# Replacing residues in an antibody Fv against a Natronococcus dehydrogenase

The target was a dehydrogenase from Natronococcus, possibly just one domain of it: MTVIARFEVIPVRDGSLSDDIAQAIEALDEFDVSYELTATDTVIEADDVDEVFDAVQAAHSTVESDRIVTSLEIDDYQSREQGADDRVESVASVLGREPKRDR

The starting binder was an antibody Fv: VH: QVQLVQSGAEVKKPGSSVKVSCKASGGIFSNYVISWVRQAPGQGLEWMGGIMVALGVTNYAQKFQGRVTITADESTSTAYMELSSLRSEDTAVYYCARNDIVVLPLDHALDVWGQGTLVTVSS VL: AIRMTQSPSSVSASVGDRVTITCRASQGIIDKLAWYQQKPGRAPKLLISTASLLQSGVPSRFSGGGSGRGFTLTISSLQLEDFATYYCQQTYELPWTFGQGTKVEIK

Folding the sequences together gives this model.
């Protein structure tokens, strides 16, 4: 399992948000992700980061409110790489570097 | 103004249980995450657990798992923390504190605290 | 659980001094850090969230900085009411954990 995420979807309004939040969390069931609801956010685990984005988009879309704030933090580990302890190598391995000569 | 008002000080014998209440006012209780944090005399702050009131979801620190129960009663806007099998080292001030899930930016910081409840465990 | 280490454990200072408190996390926590002030016999008071976001009603002499593992709280010109104990807390993952505290005392 290489991708862990944390998300919240919050309708910003007066009154109880329980049903909106519960429906948003239930939307995750349609995707190839594992999740655990915590007291502060929802933790998602998936093999594919695309599944995380799709699941969170679906969750966000279930909420009908004038204003919705969704936060998503994705931790896409290159787990088991020896460079996990080397911050420079970790940054370089995310996207690689653009060729400097083509600028 | 948002307030959290806790029940009064208690003196308990070892092996008994204590249940501390935390009544919220001035806001929407169902939007709170209520945490319980204790502080032994002369010591630092220790998070015990919390509850997302909206969905009733709880998490507990491993140290207290099996001894602590956190609940919320939306009809009275009151959270409770019950600690069982009390020992002398459980003597502490017990705080409730909240995060409001609709207050932006979305963070989990504890912006309102109760006044604290002293629980003394002695023979 | 994520361990939070504060330094120094205490500092003696005079009114007007600049005081800096350091908090270090056992792993990266991005900017998910809060600072609290606690006076004797009172509940903690939130000063800063997300490492640097000053809470409403907190004097501008308080500032926070850092990210990743290392964080600071700075009081630019210490006032009498600032003599207290300060705690950092990570808000990155449960269980929440606090630093051991830093006591700021009158010199």
């Amino acid at each position: 399992m290489t991708v862990i995420a944390r998300f919240e979807v919050i309708p910003v309004r007066d009154g109880s948000l329980s049903d909106d939040i519960a429906q948003a969390i239930e939307a995750l069931d349609e995707f190839d992700v594992s999740y655990e609801l915590t007291a502060t956010d929802t933790v998602i685990e998936a093999d594919d980061v695309d599944e995380v984005f799709d699941a969170v988009q679906a969750a966000h879309s279930t909420v009908e409110s004038d204003r919705i704030v969704t936060s998503l933090e994705i931790d896409d580990y290159q787990s088991r790489e020896q460079g996990a302890d080397d911050r420079v190598e970790s940054v370089a391995s995310v996207l690689g570097r653009e060729p400097k000569r083509d600028r | 103004q948002v307030q959290l008002v806790q029940s009064g000080a208690e003196v308990k014998k070892p092996g008994s249980s204590v249940k501390v209440s935390c009544k919220a006012s001035g806001g929407i209780f169902s939007n709170y995450v209520i945490s319980w944090v204790r502080q032994a005399p002369g010591q630092g702050l220790e998070w015990m657990g919390g509850i997302m009131v909206a969905l009733g979801v709880t998490n507990y620190a491993q140290k207290f798992q099996g001894r602590v129960t956190i609940t919320a009663d939306e009809s009275t806007s009151t959270a409770y923390m019950e600690l069982s099998s009390l020992r002398s080292e459980d003597t502490a001030v017990y705080y409730c504190a909240r995060n409001d899930i609709v207050v932006l930016p979305l963070d989990h910081a504890l912006d309102v605290w109760g006044q604290g409840t002293l629980v003394t465990v002695s023979s | 659980a994520i361990r939070m280490t504060q330094s120094p454990s205490s500092v003696s200072a005079s009114v007007g001094d600049r005081v800096t408190i350091t908090c270090r996390a056992s792993q990266g926590i991005i900017d998910k850090l809060a600072w609290y002030q606690q006076k004797p016999g009172r509940a903690p008071k939130l000063l800063i969230s997300t490492a640097s976001l000053l809470q409403s009603g907190v004097p501008s002499r308080f500032s926070g900085g850092g990210s990743g593992r290392g964080f600071t709280l700075t009081i630019s010109s210490l006032q009498l009411e600032d003599f207290a104990t300060y705690y950092c807390q990570q808000t990155y993952e449960l269980p929440w954990t606090f630093g051991q505290g830093t006591k700021v005392e009158i010199k």

H: and L: mark the binder's heavy and light chains, each numbered sequentially, and residues without a prefix belong to the target. All structures and binding outcomes here came from computational prediction, and none was measured in an experiment.

The site combined helical residues L17, S18, I21 and A22, strand residues including R6, E8, I10, L37, V69 and E73, and loops around G15 and T38 to T40. At the start, CDR-H1 lay near G15 and L17, CDR-H2 covered the helix and L37 to A39, and CDR-H3 reached E8, I10, L17, T40 and V69. The light chain met R6, T40 and E73. Each trial modified the incumbent, the best design up to that point.

Trial 1. H:V102Y made the predicted interaction weaker than the incumbent's. The CDR-H3 valine had packed against I10 and L17. Tyrosine kept both, reached P11 and V12, and hydrogen bonded to the P11 backbone. However, H:I28 came off D14 and G15, and H:M52 off I21, so the ring may have won its contacts at the expense of other loops.

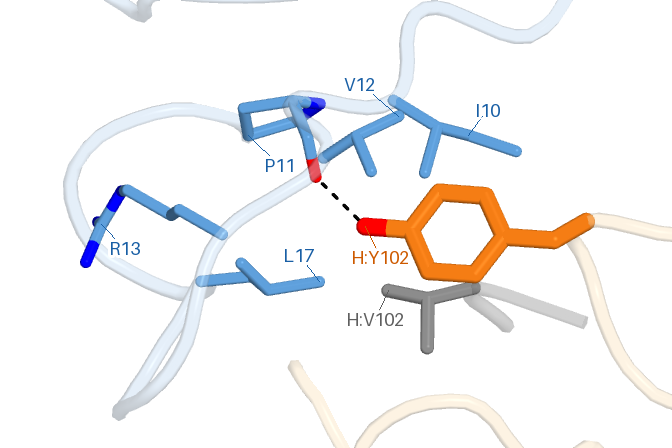
H:V102Y beside I10, P11, V12, R13 and L17, with the old side chain gray, the new one orange and target residues blue. The close-ups each come from a single predicted structure, whose polar contacts are dashed; only those that persist from model to model count as bonds in the text.

Trial 2. With H:V57M, predicted binding went down. In CDR-H2, valine had rested on L37 and T38, whereas methionine held only L37. CDR-H1 gained hydrogen bonds along G15 to L17, but other contacts disappeared, including the salt bridge from L:K32 to E73. A short, branched side chain seemed to fit this surface better.

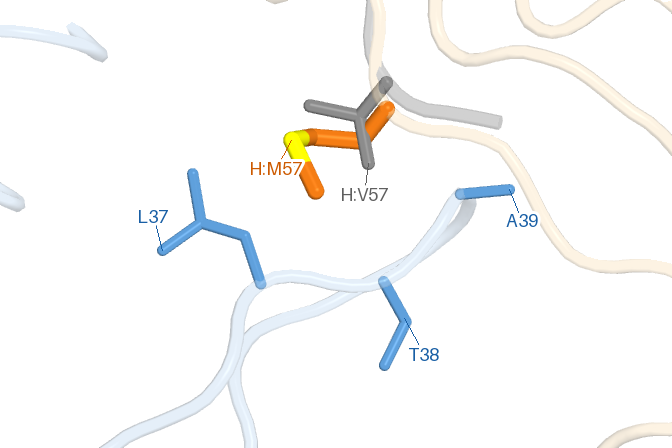
H:V57M with target residues L37, T38 and A39.

Trial 3. For the H:L55M variant, binding was expected to stay about level. Methionine preserved this CDR-H2 leucine's contacts with S18 and A22 and added I21 and L37, while the L:K32 salt bridge was lost. Either hydrophobic side chain appeared to suit the helix, and the incumbent stayed.

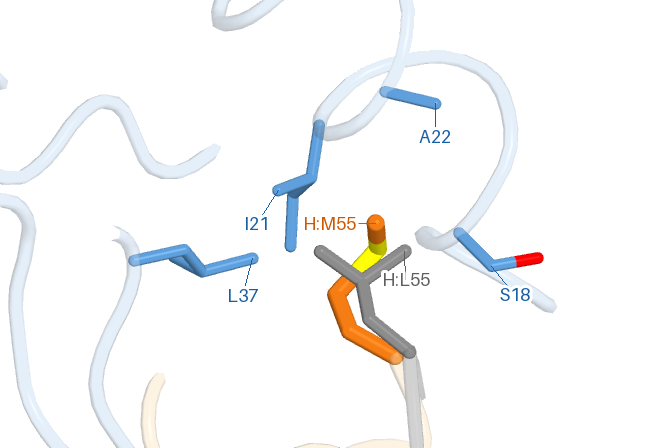
H:L55M among S18, I21, A22 and L37.

Trial 4. H:M52G+H:I101L registered as a predicted affinity gain. Glycine gave up methionine's packing on I21 and only grazed A39. In CDR-H3, leucine kept isoleucine's contact with I10 but not L17. The binder shifted, bringing H:V33 onto T40 and H:V57 onto A39, while H:I28 left D14 and L:E93 lost its salt bridge to R6. Removing bulk may have let the loops settle around A39, though neither replacement was tested alone. Both were carried forward.

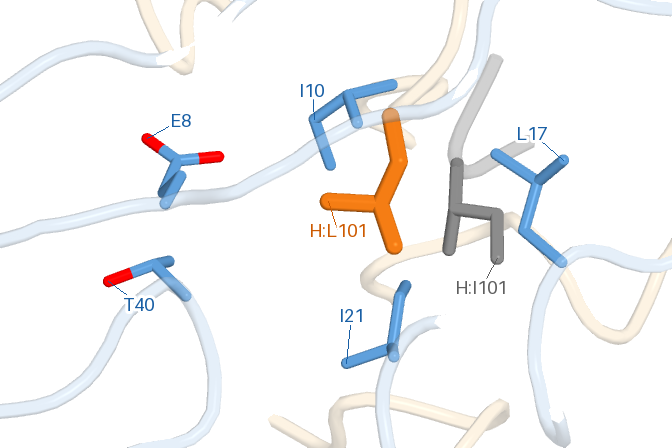
H:I101L with E8, I10, L17, I21 and T40.

Trial 5. For H:I28K+H:G52W, the computed change in binding was a decrease. In CDR-H1, lysine retained isoleucine's contact with G15 but dropped S16. Tryptophan packed against I21, A39 and T40, where glycine had hardly touched, yet H:V57 lost A39 and H:L104 lost V69. Bulk at H:52 may have propped the interface open, although the lysine could also have been responsible.

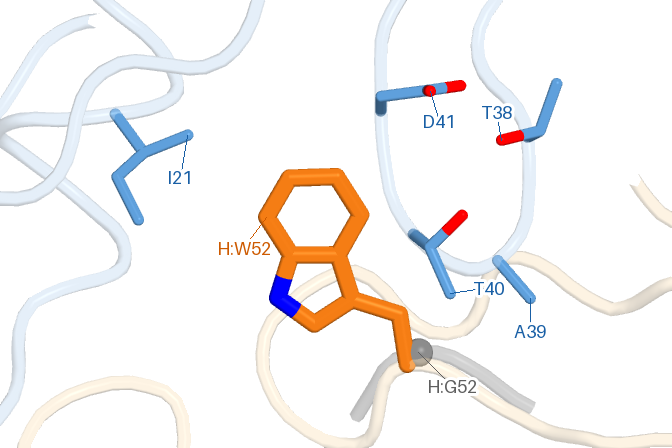
H:G52W near I21, T38, A39, T40 and D41.

Trial 6. H:A54L+H:L104K weakened the modelled interaction. The CDR-H2 alanine had sat against S18; leucine met I21 instead, and the binder moved. In CDR-H3, lysine found no stable partner where leucine had packed on V69, a nonpolar residue with little to offer a charge. New contacts from H:L101 to T40 and L:Y92 to R6 evidently did not compensate.

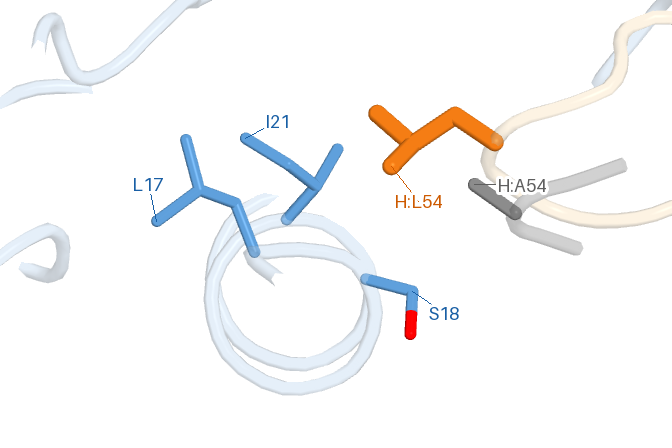
H:A54L alongside L17, S18 and I21.

Trial 7. L:I30T sent predicted binding up. The CDR-L1 isoleucine had only brushed E73, and threonine made no lasting contact at all. The gains appeared in CDR-L3, where L:Y92 hydrogen bonded to R6 through its backbone and both packed against and hydrogen bonded to E73. A smaller, more polar neighbor may have helped the tyrosine approach that acidic residue. This design became the incumbent.

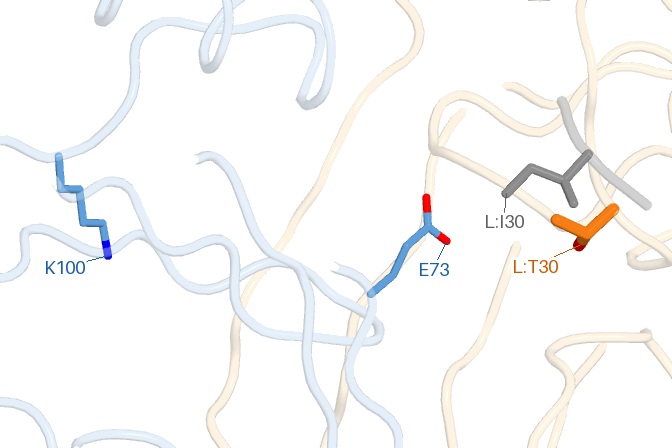
L:I30T with target residues E73 and K100.

Trial 8. With L:K32R in place, binding was expected to remain roughly unchanged. This CDR-L1 lysine no longer engaged the target consistently, and neither did arginine. Exchanging one unpaired positive charge for another plausibly mattered little, and lysine stayed.

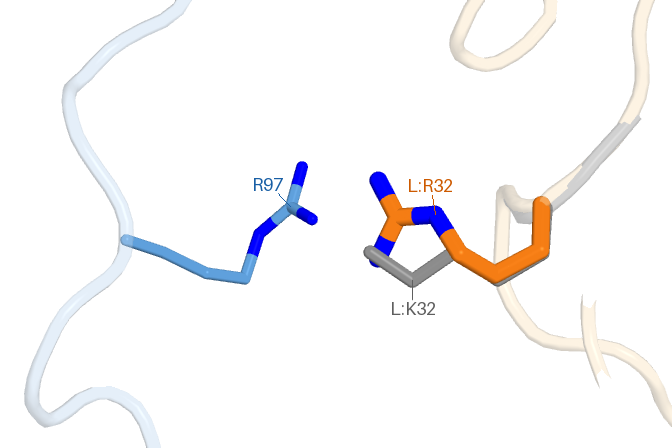
L:K32R near R97, with the old binder overlaid on the new pose.

Trial 9. H:V57S+L:Y92H came out as a predicted affinity loss. Serine kept L37 and hydrogen bonded to the T38 backbone, but surrendered valine's packing on T38 and A39. Histidine kept tyrosine's hydrogen bonds and added another to R6, while ceasing to pack on E73. Both traded packing for polar contacts, which may have been a poor exchange because polar groups must first shed water.

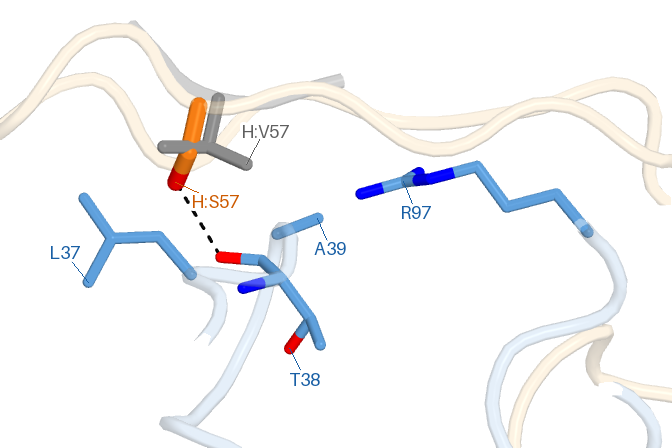
H:V57S with L37, T38, A39 and R97.

Trial 10. H:V57M, now on the updated incumbent, produced a decrease in computed binding. Methionine touched L37 and T38 but missed A39, which valine had also covered. As in trial 2, the longer side chain covered less of this stretch, suggesting that shape mattered as well as hydrophobicity.

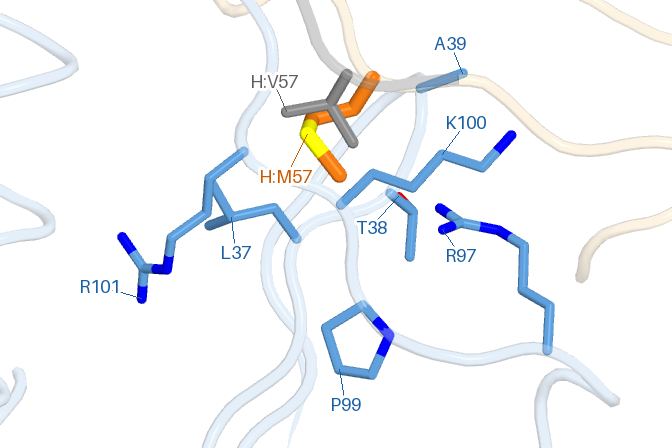
H:V57M with L37, T38, A39, R97, P99, K100 and R101.

Trial 11. H:S30Q left the predicted interaction weaker than the incumbent's. The CDR-H1 serine had hydrogen bonded to S16, whereas glutamine lay against L17. The binding pose changed, and L:Y92 stopped packing on E73. Glutamine was probably too long to reproduce serine's close polar contact.

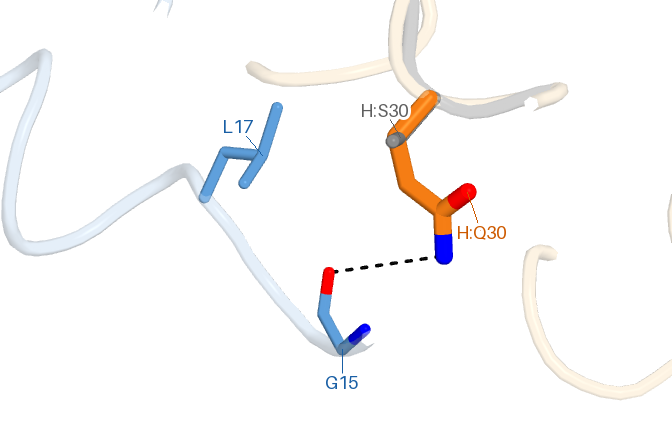
H:S30Q beside G15 and L17, with the old binder overlaid on the new pose.

Trial 12. With H:A54S+H:L55W, modelled binding fell. Serine added a hydrogen bond to alanine's contact with S18. Tryptophan kept leucine's contact with I21, left A22, and extended to L37, A39 and the T38 backbone. Meanwhile H:V57 lost A39 and H:N59 stopped packing on T38. The ring may have displaced its own neighbors, although its effect was not separated from the serine's.

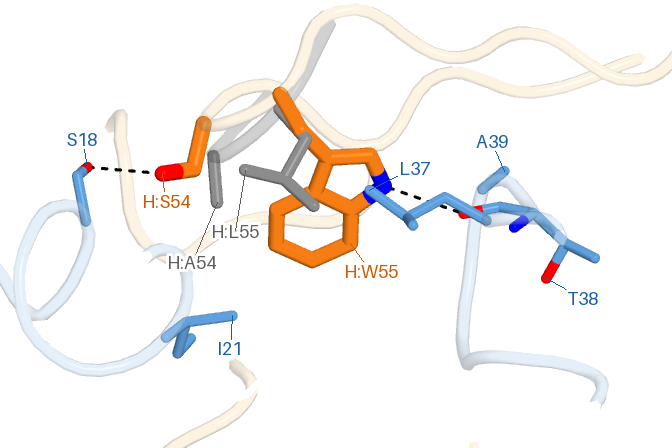
H:A54S+H:L55W with S18, I21, L37, T38 and A39, the old binder overlaid on the new pose.

Trial 13. For the H:S30H+H:H108S variant, binding was expected to drop sharply. Histidine at H:30 kept the S16 hydrogen bond and added contacts along S16 to S18, but the binder shifted, H:I28 left G15 and S16, and H:N31 lost its bond to G15. In CDR-H3, serine lacked the old histidine's hydrogen bond to E8 and scarcely reached T40. Leaving E8 without that partner and disturbing CDR-H1 were both plausible causes.

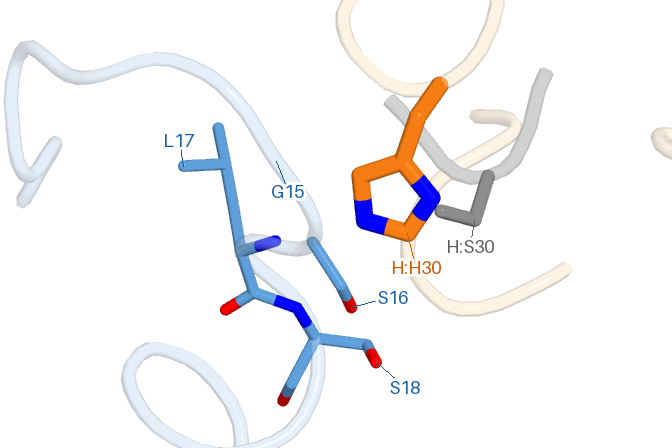
H:S30H against G15, S16, L17 and S18.

Trial 14. H:V33W registered as a large predicted affinity loss. Tryptophan packed on A39 and T40 just as the CDR-H1 valine had, and the light chain even gained contacts with R6 and T38. The contacts did not explain the result, though so large a ring may have strained the fit.

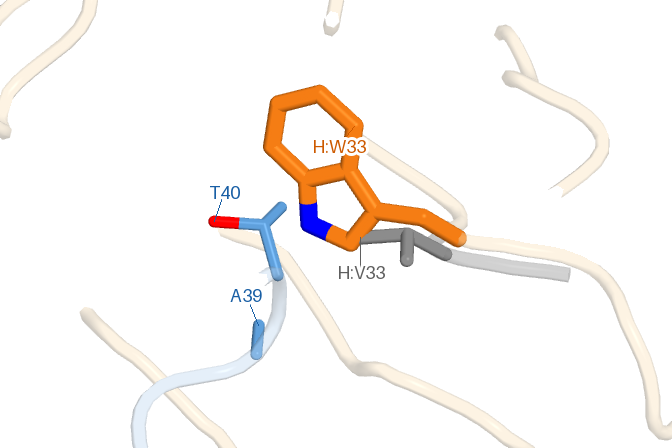
H:V33W next to A39 and T40.

Trial 15. For H:H108K+L:E93F, the computed change in binding was an increase. Lysine turned histidine's hydrogen bond with E8 into a salt bridge, kept the packing on T40 and bonded to its backbone. In CDR-L3, glutamate had been pairing with R6 again; phenylalanine packed against that arginine instead, as aromatic rings often do. H:P105 gained V69 and H:L106 gained S71, while H:V33 left T40 and H:L104 left V69. A full positive charge likely suited E8, but the credit belonged to the pair, and both were kept.

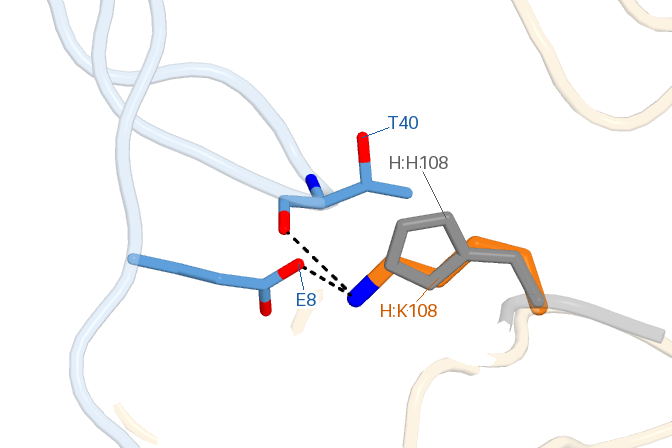
H:H108K with E8 and T40.

Trial 16. H:N31Y+L:L94I weakened the predicted interaction. Asparagine had hydrogen bonded to the backbones of G15 and L17. Tyrosine instead packed on I10, V12 and L17 and bonded to the R13 backbone. In CDR-L3, isoleucine engaged T38, L95 and the V94 backbone, where leucine had made only glancing contacts. The binder shifted, and H:I28 and H:S30 lost their hold on G15 and S16. Disrupting that CDR-H1 network may have outweighed the gains.

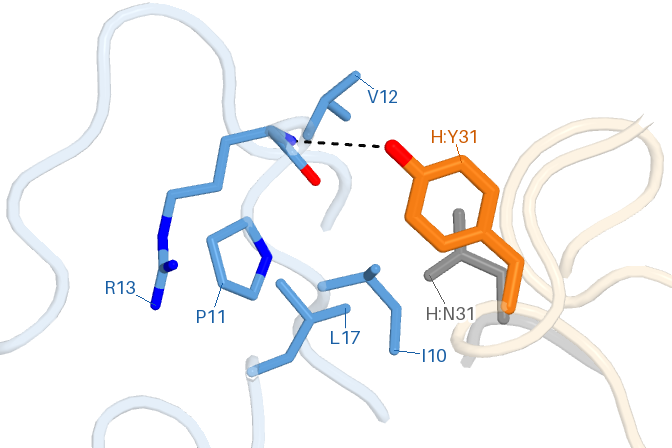
H:N31Y with I10, P11, V12, R13 and L17, the old binder overlaid on the new pose.

Trial 17. With L:F93H, predicted binding was about flat. Histidine packed on R6 as phenylalanine had and added hydrogen bonds to R6 and E73, but L:Y92 lost its backbone bond to R6 and L:W96 left T40. The changes apparently balanced, and phenylalanine stayed.

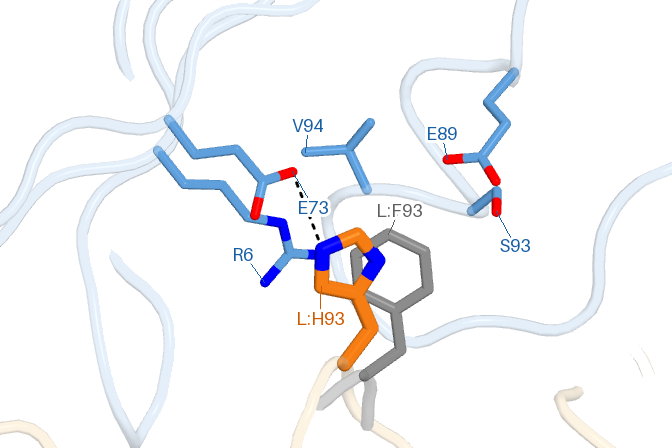
L:F93H with R6, E73, E89, S93 and V94.

The best design came from trial 15 and carried H:M52G+H:I101L+H:H108K+L:I30T+L:E93F. It was predicted to bind far better than the starting Fv, with a confidently modelled interface.

Its sequence was: VH: QVQLVQSGAEVKKPGSSVKVSCKASGGIFSNYVISWVRQAPGQGLEWMGGIGVALGVTNYAQKFQGRVTITADESTSTAYMELSSLRSEDTAVYYCARNDLVVLPLDKALDVWGQGTLVTVSS VL: AIRMTQSPSSVSASVGDRVTITCRASQGITDKLAWYQQKPGRAPKLLISTASLLQSGVPSRFSGGGSGRGFTLTISSLQLEDFATYYCQQTYFLPWTFGQGTKVEIK

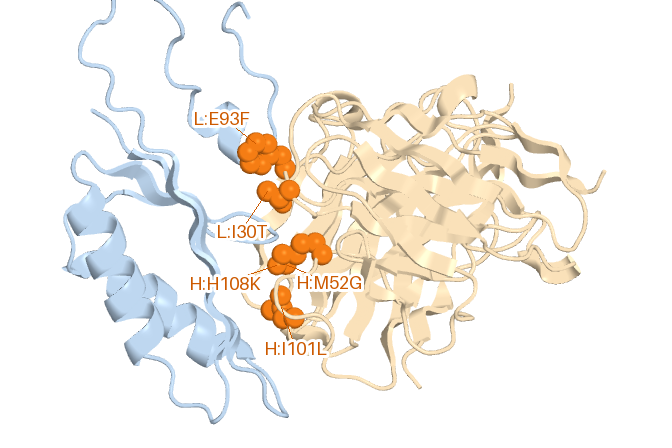
The final complex, with the target pale blue, the binder pale orange and side chains that differ from the start as orange spheres.

For this target, the predictions favored modestly sized hydrophobic side chains over the nonpolar surfaces: H:L55 or methionine on I21 and A22, H:V57 across L37 to A39, H:L101 on I10, H:V102 on L17, and H:P105 and H:L106 on V69. They favored small polar residues along G15 to L17, where H:S30 and H:N31 supplied hydrogen bonds beside the packing of H:I28. H:A54 sat on S18, H:N59 bonded to the A39 backbone, and L:W96 packed on T40.

At the charged residues, the preferred design offered lysine at H:108 to E8, a ring at L:93 to R6, and L:Y92 to both R6 and E73. It also left room, with threonine at L:30 and glycine at H:52. The preferences at H:52, H:101 and H:108, and for a ring at L:93, rested on paired replacements and were less certain.

The predictions argued against tryptophan at H:33 above all among single replacements, and against longer or larger side chains at H:30, H:57 and H:102. Pairs that added large rings at H:31, H:52 or H:55, or shortened H:108, also fared worse. Extra contacts at one position were a poor guide whenever they cost the neighboring residues theirs.